# A minibinder against a putative secreted protein from Pseudonocardiaceae

The binder covers one face of a helix near the C-terminus of its target, a putative secreted protein from Pseudonocardiaceae, together with neighbouring loops rich in aromatic residues. All structures and binding outcomes described here are predicted by computation, and none comes from an experiment.

Target sequence: MTTLRTALAVVLTSLALLAGANTAQAAINAPAVTDDYLFSKSLAQFSSIRSGSPYADQLDWSSDGCSWSPDNPFGFKFLPACHRHDFGYRNYKRQARFNETSRLRIDDNFKSDLYHQCAGNWACNRTADLYYEAVRKFGAS

Starting binder, 76 residues: QYFSKEIRELFQLMDELVKEAAEKTGNGEDGAEEFLEFLLSEYYDDFLEAVKNGDDEEEMEKLKEKLKEAFEEFIQ

This is the structural model for those sequences.
């Protein structure tokens, strides 16, 4: 009687551990979430969200930084803007929404993010303009 | 894919010279910013053309030489 009760308690405890959560992540509206993160969040909010990389099975969080340019040229903190720009390109491509119209929108948002990082610094704004022209010239490839 | 090798090398050279300006002038961040402002004031159109035509290796090398000469004059 005692041995059976002890064995049953051990088995039930083990079953509870084996029944650990293997929940599938719910399907999201990936285009709507992408657009929220790109166009409705501040850059600081985007960077915080990106650190957790939510919905990683449905959103592409990968980045190569500022795409072979210095990530933080002259000490200007451009890397977060490059992360969001990569997020826009990669998820729009994944979602079959990448075209010249959407690319322009993502590129304009990139320029806005760079200017925000510049906080009115003239040299930073001119550098941001060069980065913007580079993505306009080469970003479609 | 978004930046040619030549454009990347141009920005890397500019970044290196700006950092070196801080050291060589003895003015720290102010010296670096002054040199960067000088470069952007004098050569922005050249940088813009280099970005737009970033696979023209000969023109890129000419611009890199201009940057090095501008740096040497600046730190005198």
């Amino acid at each position: 009687m005692t041995t059976l009760r002890t064995a049953l308690a051990v088995v039930l405890t083990s079953l509870a551990l084996l029944a650990g959560a293997n929940t599938a992540q719910a399907a999201i509206n990936a285009p709507a979430v992408t657009d929220d993160y790109l166009f409705s969040k501040s850059l600081a909010q985007f960077s915080s969200i990106r650190s957790g990389s939510p919905y990683a099975d449905q959103l592409d969080w990968s980045s190569d930084g500022c795409s072979w340019s210095p990530d933080n040229p002259f000490g200007f903190k451009f890397l977060p803007a490059c992360h969001r720009h990569d997020f826009g390109y990669r998820n729009y491509k994944r979602q079959a929404r990448f075209n010249e119209t959407s690319r322009l929108r993502i590129d304009d948002n990139f320029k806005s993010d760079l200017y925000h990082q510049c906080a009115g610094n003239w040299a930073c704004n001119r550098t941001a303009d060069l980065y913007y022209e580079a993505v306009r010239k080469f970003g479609a490839s | 894919q978004y930046f040619s090798k030549e454009i990347r090398e141009l920005f890397q050279l500019m970044d290196e010279l700006v950092k070196e300006a801080a050291e060589k002038t003895g003015n720290g961040e102010d010296g670096a910013e002054e040199f960067l402002e000088f470069l952007l004031s004098e050569y922005y159109d050249d940088f813009l053309e280099a970005v737009k035509n970033g696979d023209d290796e000969e023109e890129m090398e000419k611009l890199k030489e201009k940057l090095k000469e501008a740096f040497e004059e600046f730190i005198q």

The target helix presents W122, A123, R126, L130, Y131, E133, A134, K137 and F138, while the loops contribute W68, F74, F76 and N121. Helix 1 of the binder lies mainly against the loops, and helix 2 runs along the target helix. Each variant is made from the best design so far and compared with it. Mutations always refer to the binder.

## Helix 2 beside F74, F76 and A123

Together, E33A and L36K are predicted to diminish binding sharply. In the starting design, both positions lie in helix 2: E33 hydrogen-bonds to target N121, and L36 nestles among target F74, F76 and A123. The variant cannot be placed on the target with confidence. Putting a charge in that nonpolar patch is a likely cause, although the removal of the hydrogen-bonding side chain may contribute.

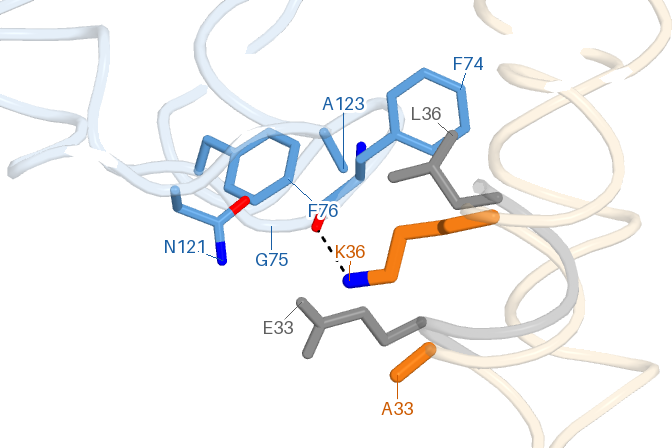
L36K and E33A near target F74, F76, N121 and A123, with old side chains in gray, new ones in orange and target residues in blue. The close-ups each come from a single predicted structure, whose polar contacts are dashed; some don't hold up in repeat predictions, and the text doesn't count them.

The predicted effect of L36M alone is negative. Methionine still reaches target F76 but loses F74 and A123, and a contact gained between binder L48 and target L130 does not compensate. Nonpolar character alone seems insufficient here, and leucine's branched shape probably fits the patch better.

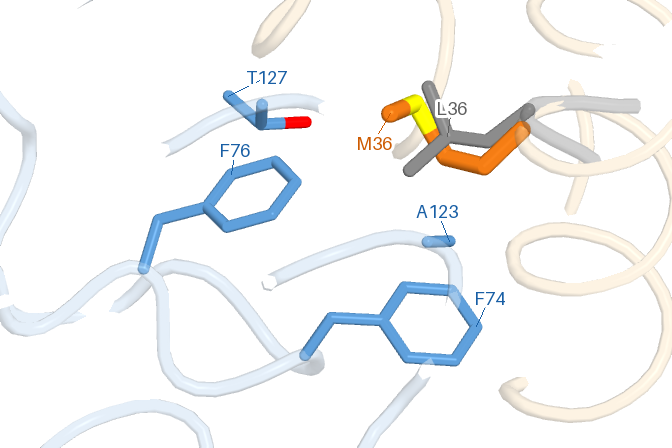
L36M with target F74, F76, A123 and T127.

## Helix 1 between the target's loops and L130

Combining D15M with Y44V has a strongly negative predicted effect. D15, in helix 1, lies against target F74 and hydrogen-bonds to its backbone. Methionine gives up that bond while spreading over P70, F74, T127 and L130. In helix 2, Y44 spans target R126 and L130, whereas the shorter valine reaches only L130. Either loss could matter, and the wider nonpolar contact at position 15 does not rescue the pair.

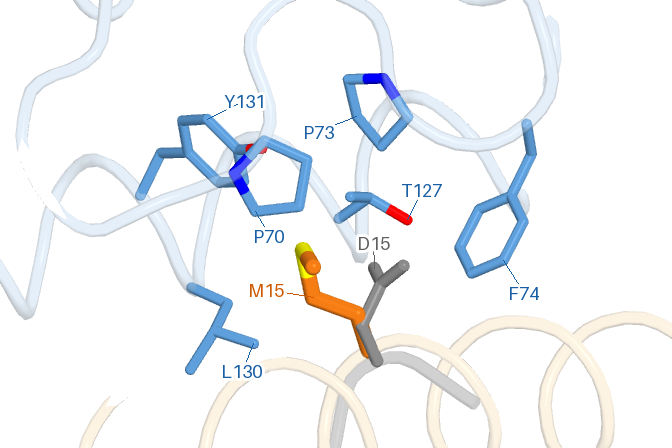
D15M near target P70, F74, T127 and L130, with the old binder laid onto the new pose.

F11Y is predicted to diminish binding. The phenylalanine, in helix 1, rests on target L130 and Y131, but the tyrosine only grazes these residues and P70. Its added hydroxyl presumably suits this nonpolar spot poorly and keeps the ring from settling.

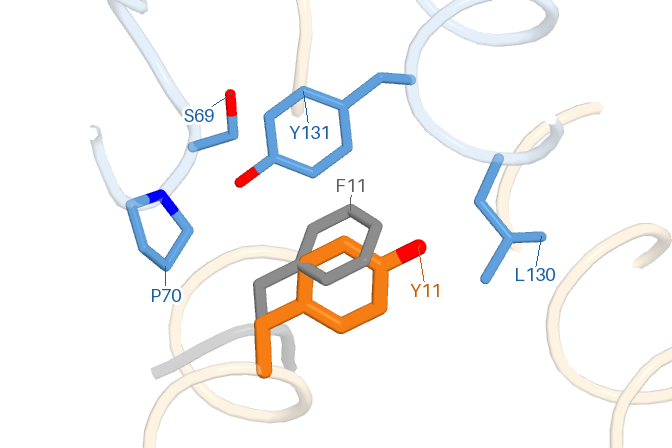
F11Y with target S69, P70, L130 and Y131.

With D15E, predicted binding is essentially unchanged. Glutamate preserves both the contact with target F74 and the hydrogen bond to its backbone, so the site appears to accept a carboxylate on a slightly longer side chain. The mutation is not carried forward.

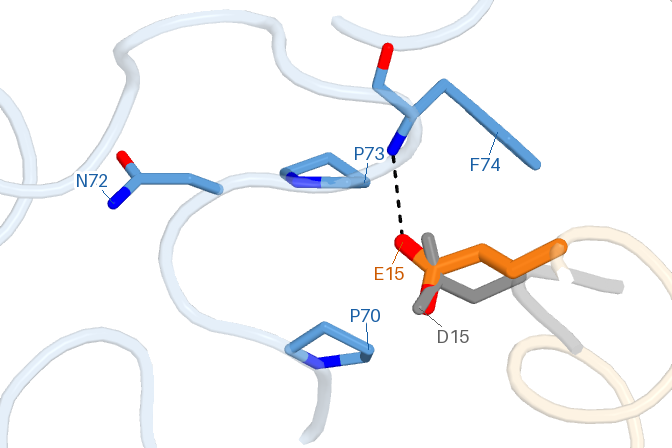
D15E beside target P70, N72, P73 and F74.

For M14Q, the predicted effect is negative. M14, in helix 1, leans on the ring of target F74, while glutamine makes no lasting contact with the target. The two side chains are similar in length, which suggests that methionine's nonpolar character is what suits the ring.

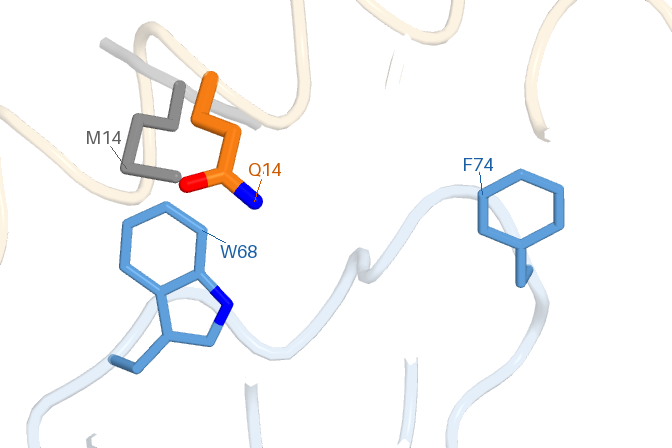
M14Q with target W68 and F74.

## The edges and centre of the site

E37T leaves predicted binding about where it was. Threonine lies against target W122 just as glutamate does, so this helix 2 contact seems to need neither a long side chain nor a negative charge. Binder Y2 loses touch with target G139 at no evident cost. E37 is retained.

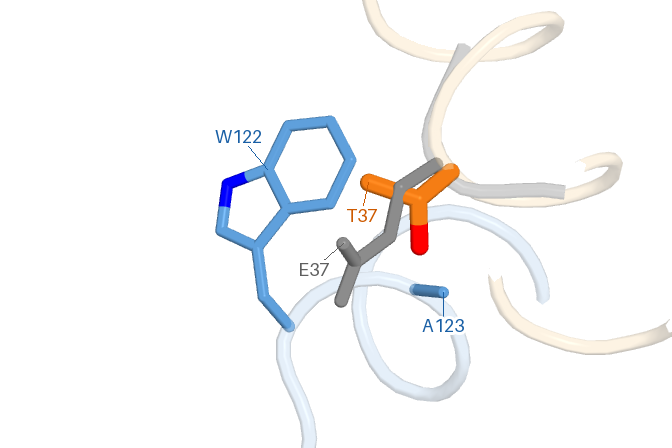
E37T next to target W122 and A123.

The pair E33D and K52R also has a neutral predicted effect. The shorter aspartate loses the hydrogen bond to target N121. At the opposite end of helix 2, arginine keeps the backbone hydrogen bond that K52 makes with target K137 and adds a salt bridge to E133. Gain and loss may cancel, or both peripheral interactions may count for little. Neither mutation is kept.

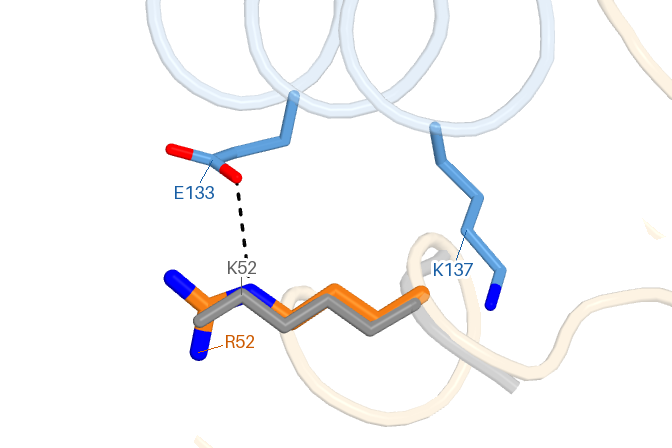
K52R with target E133 and K137.

Introducing M14F and L48Y together is predicted to diminish binding. F14 still meets target F74, and Y48, in helix 2, adds target L130 to the E133 contact that leucine makes. Elsewhere, however, binder F11 parts from target Y131, L40 from R126 and Y2 from G139. The bulkier rings may disturb the seating of the helices, though their separate effects are unknown.

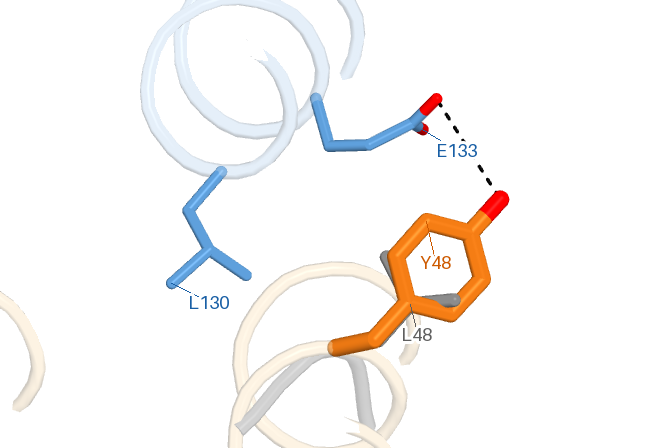
L48Y against target L130 and E133.

F11K with S41L has a large negative predicted effect, and no reliable bound structure emerges. In the starting design, S41 in helix 2 only brushes target W122, whereas F11 sits against target L130 and Y131. A charge in place of that ring is the likelier problem, consistent with the result for F11Y, but S41L is not tested alone.

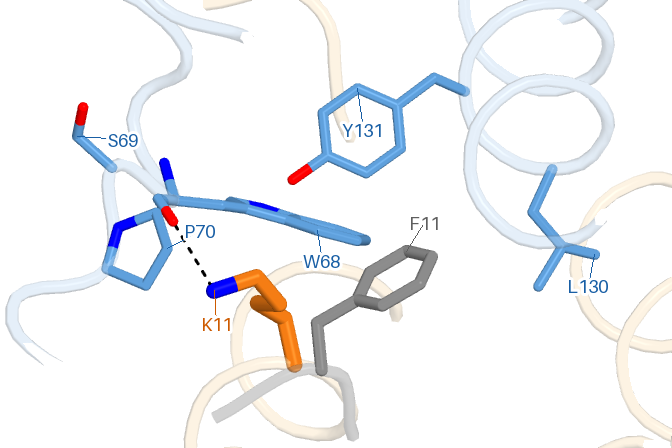
F11K amid target W68, S69, P70, L130 and Y131.

## Helix 2 along R126 and L130

The variant carrying N27K and Y44M is predicted to boost binding. Position 27 lies in a binder loop and makes no persistent target contact with either side chain. M44, like the tyrosine, covers target R126 and L130. Binder F3 gains a contact with target F138 and L48 gains one with L130, while Y2 leaves Y89 and G139.

Methionine is long and flexible, and may follow the nonpolar stem of R126 more comfortably than a rigid ring, with a reach that valine lacks. A contribution from N27K cannot be excluded. Both mutations are carried forward in what is now the best design so far.

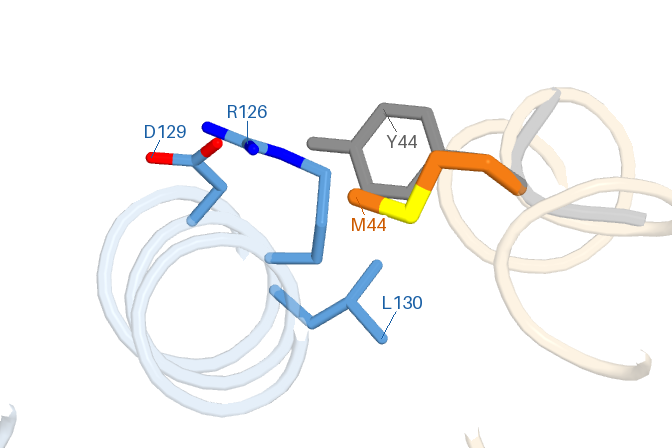
Y44M with target R126, D129 and L130.

Adding L40K and K52M is predicted to diminish binding greatly. L40 sits against target W122, A123 and R126, but lysine retains only a faint contact with W122. M52 keeps the backbone hydrogen bond to target K137 and lies against E133. The binder shifts on the target, pulling L36 away from F74 and both F3 and I7 away from F138. L40K is the more plausible cause, since it brings a positive charge into a largely nonpolar niche beside an arginine, although the pair is not separated.

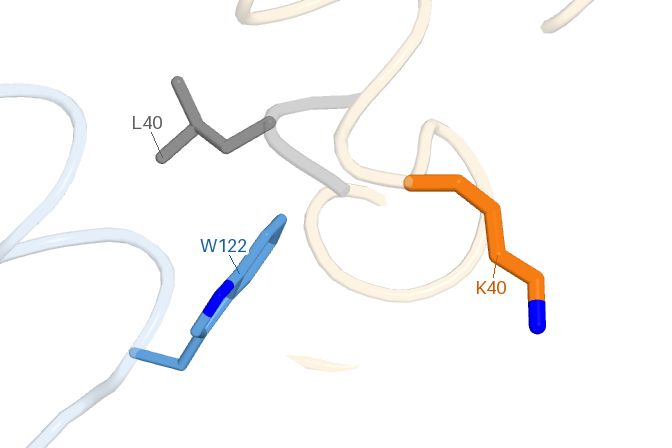
L40K near target W122, with the old binder laid onto the new pose.

When F47Y and L48Y are combined, the predicted effect is negative. These helix 2 positions keep their partners: target L130 for position 47, and L130 and E133 for position 48. Yet binder I7 loses target F138, and L40 loses R126. The latter contact also disappears in the earlier variant containing L48Y, which hints that a ring at position 48 unsettles the helix, though neither variant isolates it.

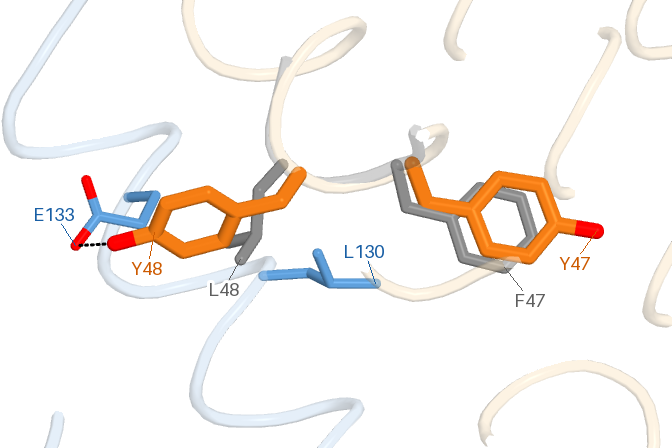
F47Y and L48Y with target L130 and E133.

## The K137 end of the site and the F74 loop

G54P is predicted to boost binding. The glycine, in the loop after helix 2, skims target F138, and the proline has no consistent target contact. Binder F11 gains target F74, while I7 loses F138 and K52 loses its backbone hydrogen bond to K137. These contacts do not readily explain the gain. Proline restricts backbone motion and may hold the loop in a favourable shape. The mutation joins N27K and Y44M in the best design so far.

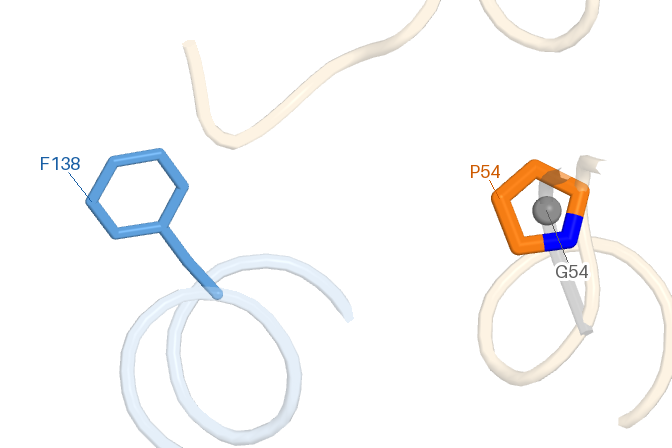
G54P near target F138.

Tested on this background, D15E again makes no appreciable difference to predicted binding. Here D15 touches target F74 without the earlier hydrogen bond. Glutamate restores that bond to the F74 backbone and also reaches P70, which suggests that these additions are worth little. Aspartate stays.

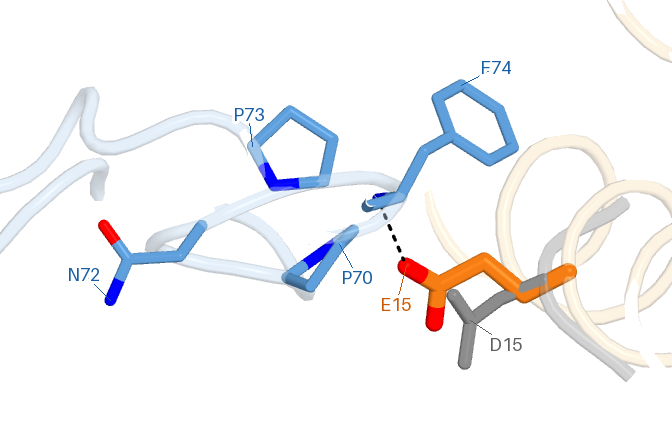
D15E with target P70, N72, P73 and F74.

For V51I with K52E, the predicted effect is neutral. In helix 2, isoleucine adds target L130 to valine's contacts with E133 and A134. K52 is only loosely in touch with target E133 and K137, and glutamate regains the backbone hydrogen bond to K137 while placing a like charge near E133. Repulsion may offset the extra contacts, or this edge may simply be tolerant. The pair is not adopted.

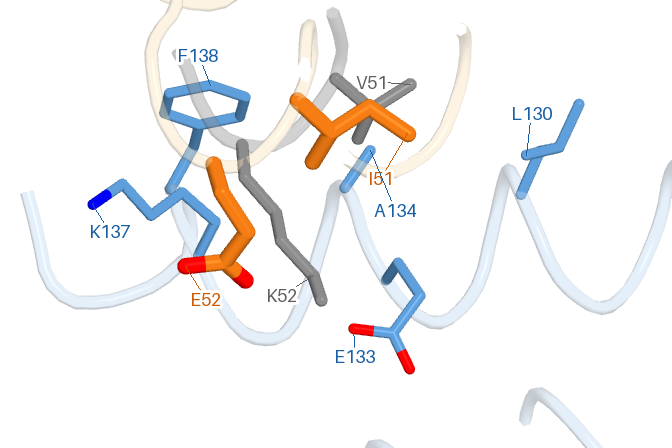
V51I and K52E with target L130, E133, A134, K137 and F138.

## The complete interface

The best design overall carries N27K, Y44M and G54P. It is predicted to bind much better than the starting design, and its interface is modelled with confidence.

Final binder: QYFSKEIRELFQLMDELVKEAAEKTGKGEDGAEEFLEFLLSEYMDDFLEAVKNPDDEEEMEKLKEKLKEAFEEFIQ

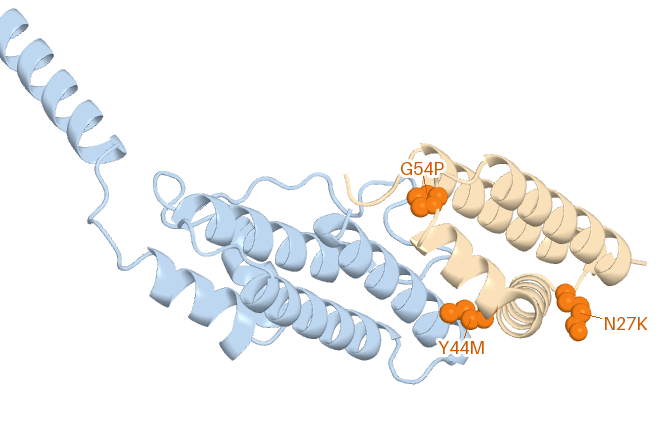
The final complex, with the target in pale blue, the binder in pale orange and side chains that differ from the start as orange spheres.

The predictions favor a well-fitted nonpolar surface across both binder helices. In helix 1, they favor phenylalanine at position 11, which ends up against target W68, F74 and L130, and a nonpolar side chain such as methionine at 14, alongside V18 on target F74. Binder F3, I7 and R8 also cover target W68, but are untested. In helix 2, they favor branched leucine at 36 for target F74, F76 and A123. Paired mutations support, less directly, leucine at 40 for W122, A123 and R126, methionine at 44 for R126 and L130, and keeping F47 and L48 over L130.

Away from this core, the predictions favor proline at binder loop position 54. They accept either acidic residue at 15, threonine at 37 and, in the pairs tested, either charge at 52, while added hydrogen bonds or salt bridges at these edges bring no clear predicted gain. They argue against tyrosine at 11, glutamine at 14, methionine at 36 and probably a bulky ring at 48. Above all, they favor keeping charge out of positions 11, 36 and 40, since every variant with lysine at one of them shows a large predicted loss of binding.